Mutating a minibinder against phosphoribosyl-ATP diphosphatase

Target, phosphoribosyl-ATP diphosphatase from Xanthobacteraceae: MSDSIRRLHAAVVATRRGRNPSPRTARLFAKGRSFIAKKVAEEAVEVALDGVTGDTAGTVRESADLLYNLVVLWVELDIDPEDVWAEMRRREELMGMAEKLPKRGGKHGPGVLNGDLFQDSRSRDSRSHTDLPADFLSVARREGADPGGSPGKAQGAGRRR

Starting binder, a helical design of 72 residues: SLEDDALYAVLIGSVVVLRLAAAVGPERPETVRELKRLFREFVDEIDEADDPDEMEEALEDFEEKSRRAVAQ

Modelled complex:
């Protein structure tokens, strides 16, 4: 749920700034970026292993742990959750465009060209040719991932912070 | 740095355990549960290691135990 992630992000930011400290979160920042990345990898593996065994309850618990550590990593890198949601929306547009484009392999189709037509589409940035995993659609269905009340996050008042 | 070494050790162990879990698949859930237990122990050993040699020993021990669990 996007509200849960937004609230978690705000709490983690507060801990990084020395407000409302969570000992667990403060320890992650004290250990640094490589340690935080390690925790993300650990939880991702546990989610996958529970997924292989069909352990729904375990998958829920480990998914929550994964999301927590991922948000800590975002804050460590100065990533706002909205940056992630914007990328997900861009991927939804690419998938919708691919579904609506004429098939280029058609013998009689109007799109039978030299094959240079859409390989480097200007709308694709650096992540062109990314195959969308099945889970992308389930994540995209959480459309309520808007930040709601914080439009002015870009400013560098945190230089001193 | 020690934390960079720990990250690499866990990434290597992650590839190992995921490949082994994929090889046994959902048909052997008890083996996958054992692999998860071994992985968590391995992570704990990495967290407690004082130097890269200890991390390498933990990784080697984990790989051996995991192969044995799969070989049954």
């Amino acid at each position: 749920m996007s509200d849960s992630i937004r609230r978690l992000h705000a709490a983690v930011v507060a801990t990084r700034r020395g407000r409302n400290p969570s000992p667990r979160t403060a320890r992650l920042f004290a250990k640094g970026r490589s340690f935080i990345a390690k925790k993300v990898a650990e939880e991702a593996v546990e989610v996958a292993l529970d997924g292989v065994t069909g352990d729904t309850a375990g998958t829920v618990r480990e998914s929550a742990d994964l999301l927590y550590n991922l948000v800590v990593l975002w804050v460590e890198l100065d990533i706002d959750p909205e940056d992630v949601w914007a990328e997900m929306r861009r991927r939804e547009e690419l998938m919708g465009m691919a579904e609506k484009l004429p098939k280029r392999g058609g013998k009689h189709g109007p799109g039978v060209l030299n094959g240079d037509l859409f390989q480097d589409s200007r709308s694709r940035d650096s992540r062109s040719h990314t195959d969308l995993p099945a889970d992308f659609l389930s994540v995209a269905r959480r459309e309520g991932a808007d930040p709601g009340g914080s439009p002015g996050k870009a400013q560098g008042a945190g230089r001193r912070r | 740095s020690l934390e960079d070494d720990a990250l690499y050790a866990v990434l290597i162990g992650s590839v190992v355990v995921l490949r082994l879990a994929a090889a046994v698949g959902p048909e052997r859930p008890e083996t996958v549960r054992e692999l998860k237990r071994l992985f968590r122990e391995f992570v704990d050993e990495i967290d407690e290691a004082d130097d890269p040699d200890e991390m390498e020993e933990a990784l080697e021990d984990f790989e051996e135990k995991s192969r044995r669990a799969v070989a049954q």

The site was a helical surface of the target, with a basic end (K31, K38, K39), a hydrophobic strip (A37, A41, V45, L49, V52) and an acidic flank (E42, E46, D50, E62). The binder's first helix set A6, L7 and V10 against target K38, and L18 against target V45. Its second helix laid V32 and F39 along the strip, while K36, R40 and D47 formed salt bridges.

Every verdict on binding came from a prediction of the interface, so structures and outcomes alike were computed rather than measured. All mutations were in the binder, and each mutant was compared with the parent sequence, the best design up to that point.

1. R40Q with D44R was predicted to be helpful. In the second helix, R40 had formed salt bridges with target E46 and E62, whereas glutamine only rested against E46. Position 44 had no lasting contact before or after, although replacing an acid with a base may have suited the target's acidic flank. The binder also shifted, and neither mutation could be credited alone. Both entered the parent sequence.

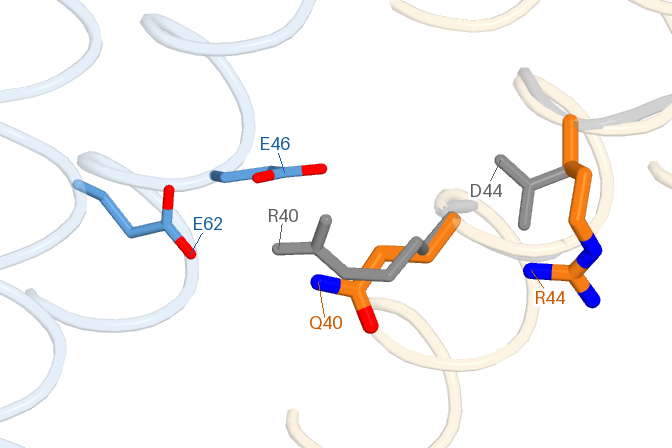
R40Q and D44R with target E46 and E62, with old side chains in gray, new ones in orange and target residues in blue. In every panel, a dashed line is a polar contact in that particular model; a bond that most other predictions lack is treated as absent in the text.

2. L18Q with P29I was computed to be strongly unfavorable. L18, in the first helix, had packed against target V45, which glutamine only grazed. Isoleucine at 29 kept proline's contact with target T53, but the binder moved and its V32 lost target V52. Putting a polar amide on the hydrophobic strip was a plausible cause, though P29I may have contributed. The mutant was discarded.

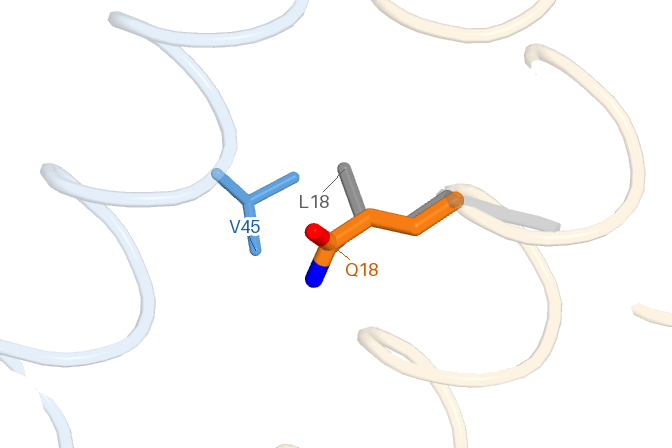
L18Q beside target V45.

3. The pair I12W and V17M was predicted to destabilize the complex greatly. In the first helix, I12 had lacked a steady partner, while tryptophan reached target P133 and F136, outside the original site. Methionine lay against target L49, which V17 had only brushed. Binder L59 also met target F136, but Q40 lost target E46. The bulkier side chains may have gained their contacts by forcing a poorer placement, and neither was kept.

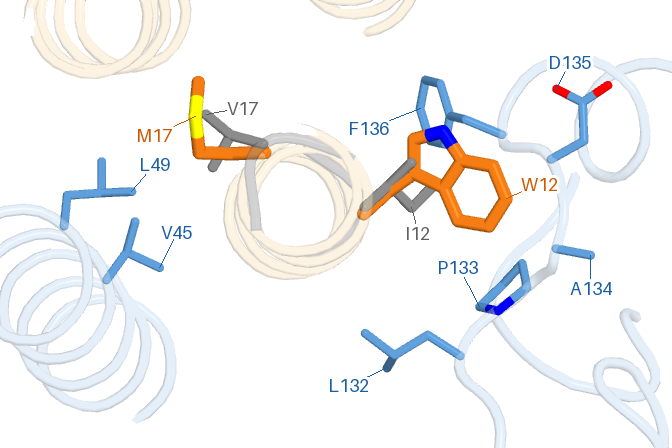
I12W and V17M with target V45, L49 and the stretch from L132 to F136.

4. Combining V32P with D47N was predicted to be very harmful. V32 had covered target L49, V52 and T53; proline lost L49 and, lacking a backbone NH, may have strained the second helix. Farther along that helix, asparagine removed a like-charge pairing with target E42 but reduced the salt bridge with target K38 to a hydrogen bond. Binder P29 and Q40 also came away from target T53 and E46, respectively. The parent sequence stood.

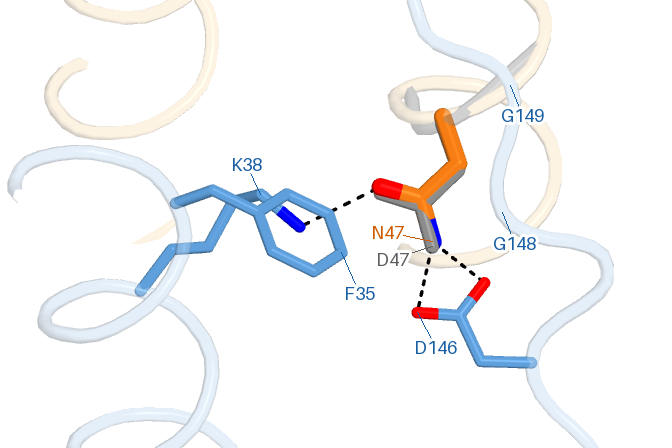
D47N with nearby target residues, including F35 and K38.

5. L11I with V32Q was computed to be unfavorable. L11 had only skimmed target A41, and isoleucine made no steady contact. Glutamine at 32 held target V52 and T53 but gave up L49, and binder P29 lost target T53. The proline mutant had shown these losses too, suggesting that valine helped seat this end of the helix, although neither substitution was tested alone. The mutations were dropped.

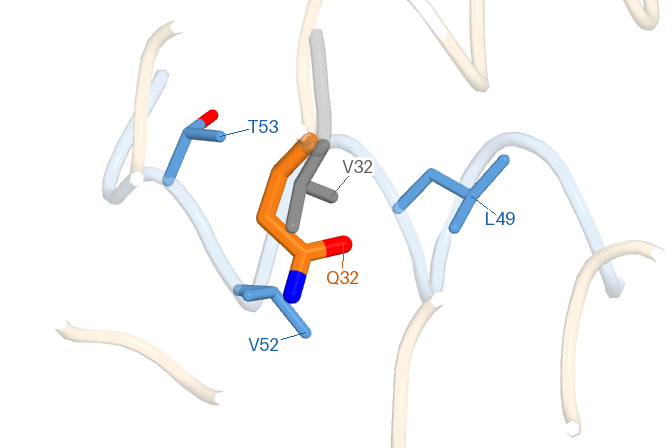
V32Q among target L49, V52 and T53.

6. R19Q with the reversion Q40R was predicted to be harmless, with no clear gain. Position 19 had no steady target partner in either form. Arginine at 40 recovered its salt bridges with target E46 and E62, apparently to little effect, perhaps because exposed charges must shed water to pair. This hinted that the first mutant's benefit owed more to D44R, though R19Q clouded the comparison. The parent sequence kept R19 and Q40.

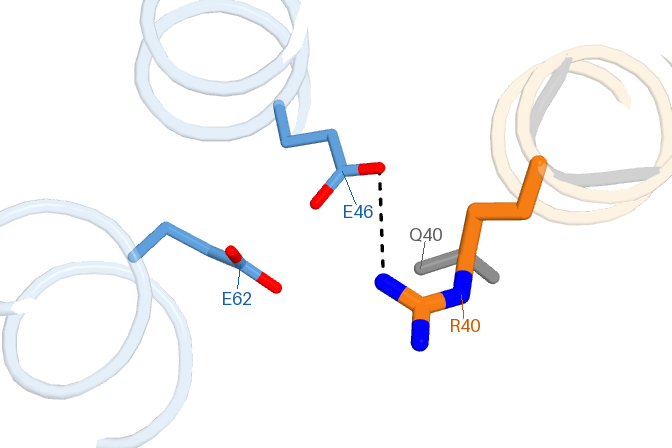
Q40R with target E46 and E62.

7. Together, V43T and D51T were predicted to stabilize the complex. Threonine at 43 lay against target E42 as valine had, and its hydroxyl may have better suited that charged neighbor. Loop position 51 shed a negative charge and remained without a steady contact. As the binder shifted, V10 reached target E42, V17 settled onto target L49, and D47 added a salt bridge with target K39. Either mutation could have prompted these gains, and both were carried forward.

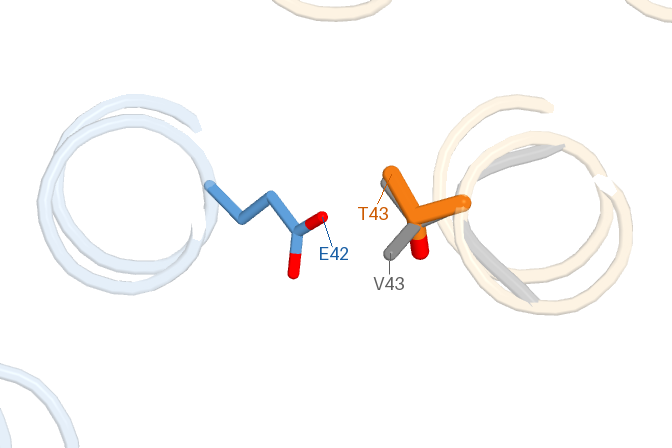
V43T beside target E42.

8. The mutant carrying L7M and Q40E was predicted to be harmful. The branched L7 had fitted against target S34, A37 and K38, whereas the more flexible methionine retained only K38. Glutamate at 40 still touched target E46, but now brought a negative charge close to both E46 and E62. Poorer packing and charge repulsion were each reasonable explanations, and the parent sequence was retained.

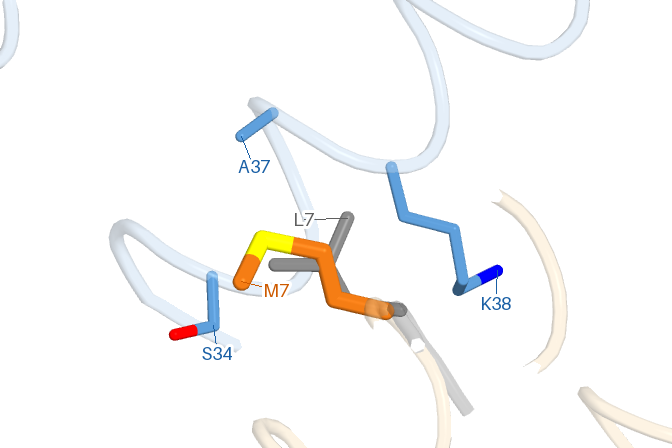
L7M with target S34, A37 and K38.

9. V17A with E63I was computed to be highly unfavorable. V17 had rested on target L49, but the shorter alanine scarcely reached L49 or V45. Binder V10 also lost target E42, and F39 lost target E46. Position 63, in the third helix, had no steady contact either way. Reduced cover of the hydrophobic strip was the more direct explanation, though E63I might have affected the binder's own fold. Neither mutation was adopted.

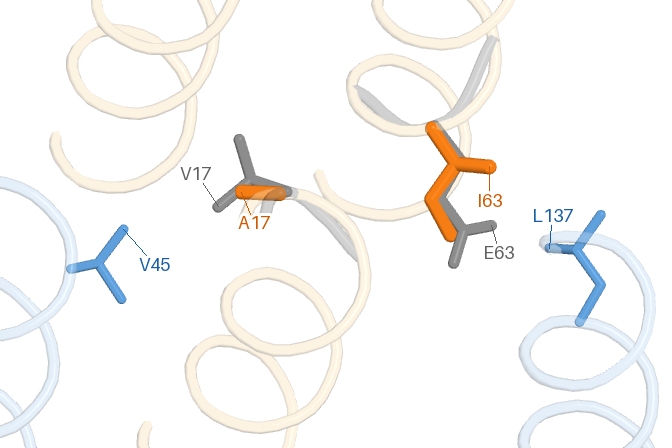
V17A and E63I with target V45 and L137.

10. P29A with E34Q was computed to be favorable. Near the start of the second helix, alanine preserved proline's contact with target T53, and position 34 stayed without a steady partner. The binder shifted, but the contacts did not explain the gain. A less constrained backbone or the removal of a negative charge might have helped. Both mutations joined the parent sequence.

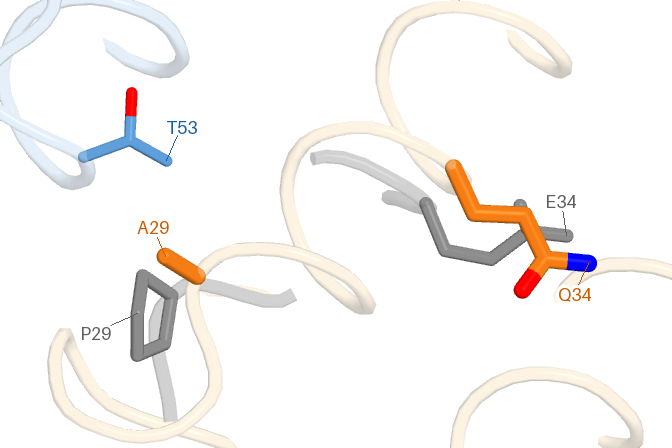
P29A and E34Q with target T53.

11. A6E with V10W was predicted to destabilize the complex severely. A6 and V10, one turn apart in the first helix, had both nestled against target K38. The mutant could not be placed reliably on the target, so its contacts were unknown. Glutamate could in principle pair with lysine, but two larger side chains may have crowded a spot where the helices ran close together. The mutant was rejected.

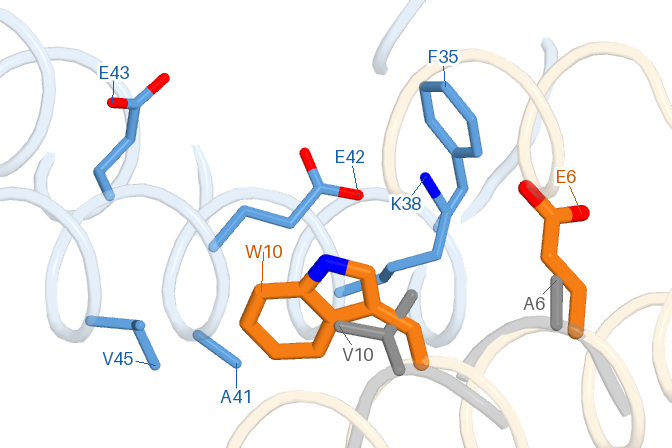
A6E and V10W overlaid on the parent complex, near target residues including K38, A41 and E42.

12. Introducing I12F and S14Y was predicted to be very harmful. I12 had made no lasting contact, and S14 had only lightly touched target V45. No dependable binding arrangement emerged for the mutant. Tyrosine may have needed more room than the target allowed; alternatively, position 12 may have tolerated aromatic rings poorly, as the earlier tryptophan mutant also suggested. The parent sequence was unchanged.

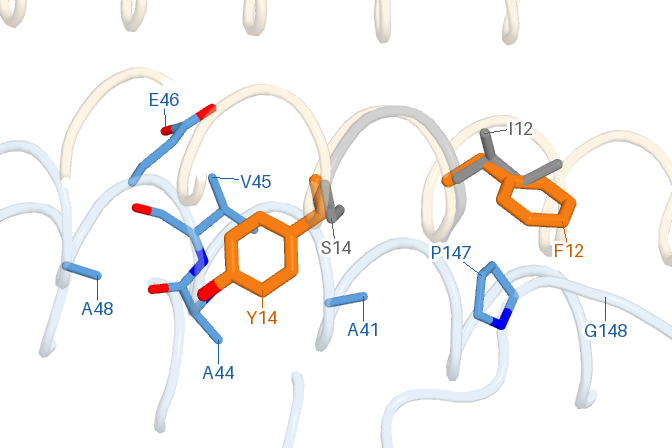
I12F and S14Y overlaid on the parent complex, near target residues including A41, A44, V45 and A48.

13. S66A with A69V was computed to be neutral. Both positions lay in the third helix, and neither engaged the target before or after. The binder shifted and its E3 regained a salt bridge with target K31 that the starting design had made. As at position 40, an added salt bridge came without a clear predicted benefit. The mutations were not retained.

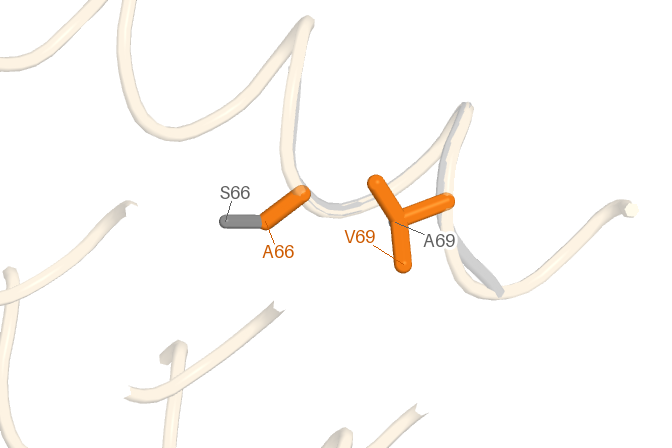
S66A and A69V, with no target residue close enough to be drawn.

14. For L7H with V17D, the computed effect was strongly unfavorable. L7 had packed against target S34, A37 and K38, and V17 against target L49, but the mutant's placement was too uncertain to assign new contacts. Both mutations put polar groups at hydrophobic contact points of the first helix, and burying aspartate against leucine would probably be especially costly. Both were left behind.

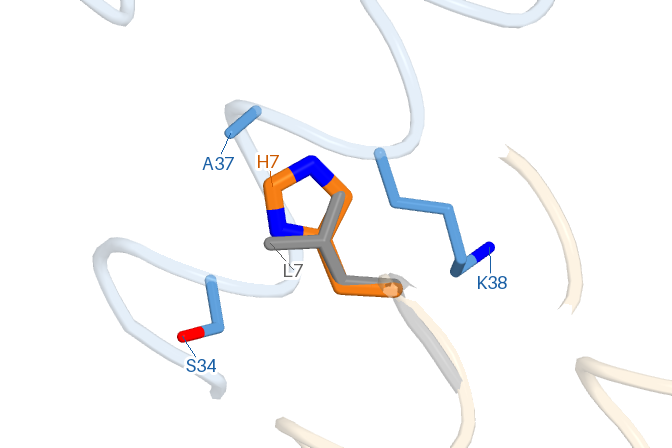
L7H overlaid on the parent complex, with target S34, A37 and K38.

15. D5E with E30A was predicted to be harmless but no improvement. The first mutation lengthened an acidic side chain in the first helix, and the second removed one from the second helix. Neither position held a steady target contact in either form, and removing negative charge was evidently no general recipe. The parent sequence stayed in place.

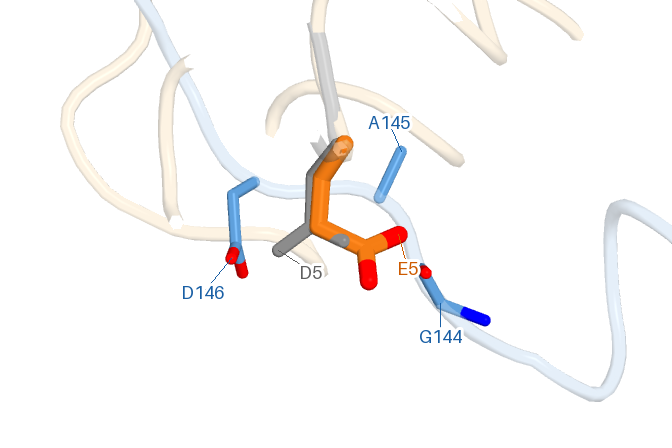
D5E with target G144, A145 and D146.

16. E3R with D4N was predicted to destabilize the complex. E3 had leaned on target F35, whereas arginine lay against target K31 and hydrogen-bonded to its backbone. Asparagine at 4 kept the hydrogen bond with target S34, but binder L7 lost its contact with that serine. Removing two acids and adding a base probably matched the site's basic end less well. The mutant was set aside.

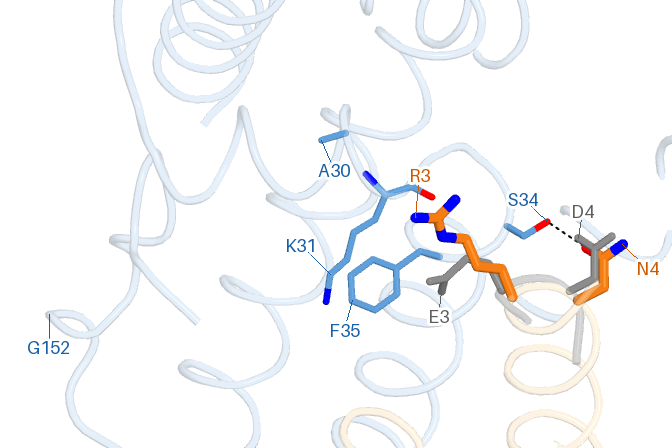
E3R and D4N near target residues including K31, S34 and F35.

The best design carried P29A, E34Q, R40Q, V43T, D44R and D51T. It was computed to be far more favorable than the starting binder, and its interface was predicted with confidence.

Final binder: SLEDDALYAVLIGSVVVLRLAAAVGPERAETVRQLKRLFQEFTREIDEADTPDEMEEALEDFEEKSRRAVAQ

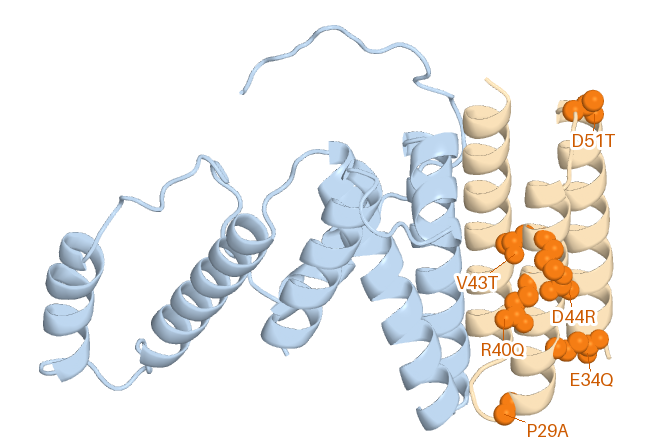
The whole final complex, with the target in pale blue, the binder in pale orange and side chains that differ from the start as orange spheres.

Overall, the predictions favored a binder that laid small or medium aliphatic side chains along the target helix: A6, L7 and V10 around target K38, V17 and V32 on target L49, and L18 on target V45. Binder F39 also covered target E42, V45 and E46, and K36 formed salt bridges with target D50 and E62, though neither was varied. At the site's basic end, the favored design kept acidic E3 and D4, along with D47, which paired with target K38 and K39.

The predicted gains came with modest changes around this core, including threonine at 43 against target E42 and alanine at 29 against target T53, each accompanied by a mutation outside the interface. Either glutamine or arginine appeared to suit position 40. Because mutations came in pairs, individual causes remained inferences, but the predictions argued against polar residues at 7, 17, 18 and 32, a smaller side chain at 17, proline at 32, an acid at 40, positive charge at 3, and added bulk at 6, 10, 12, 14 and 17.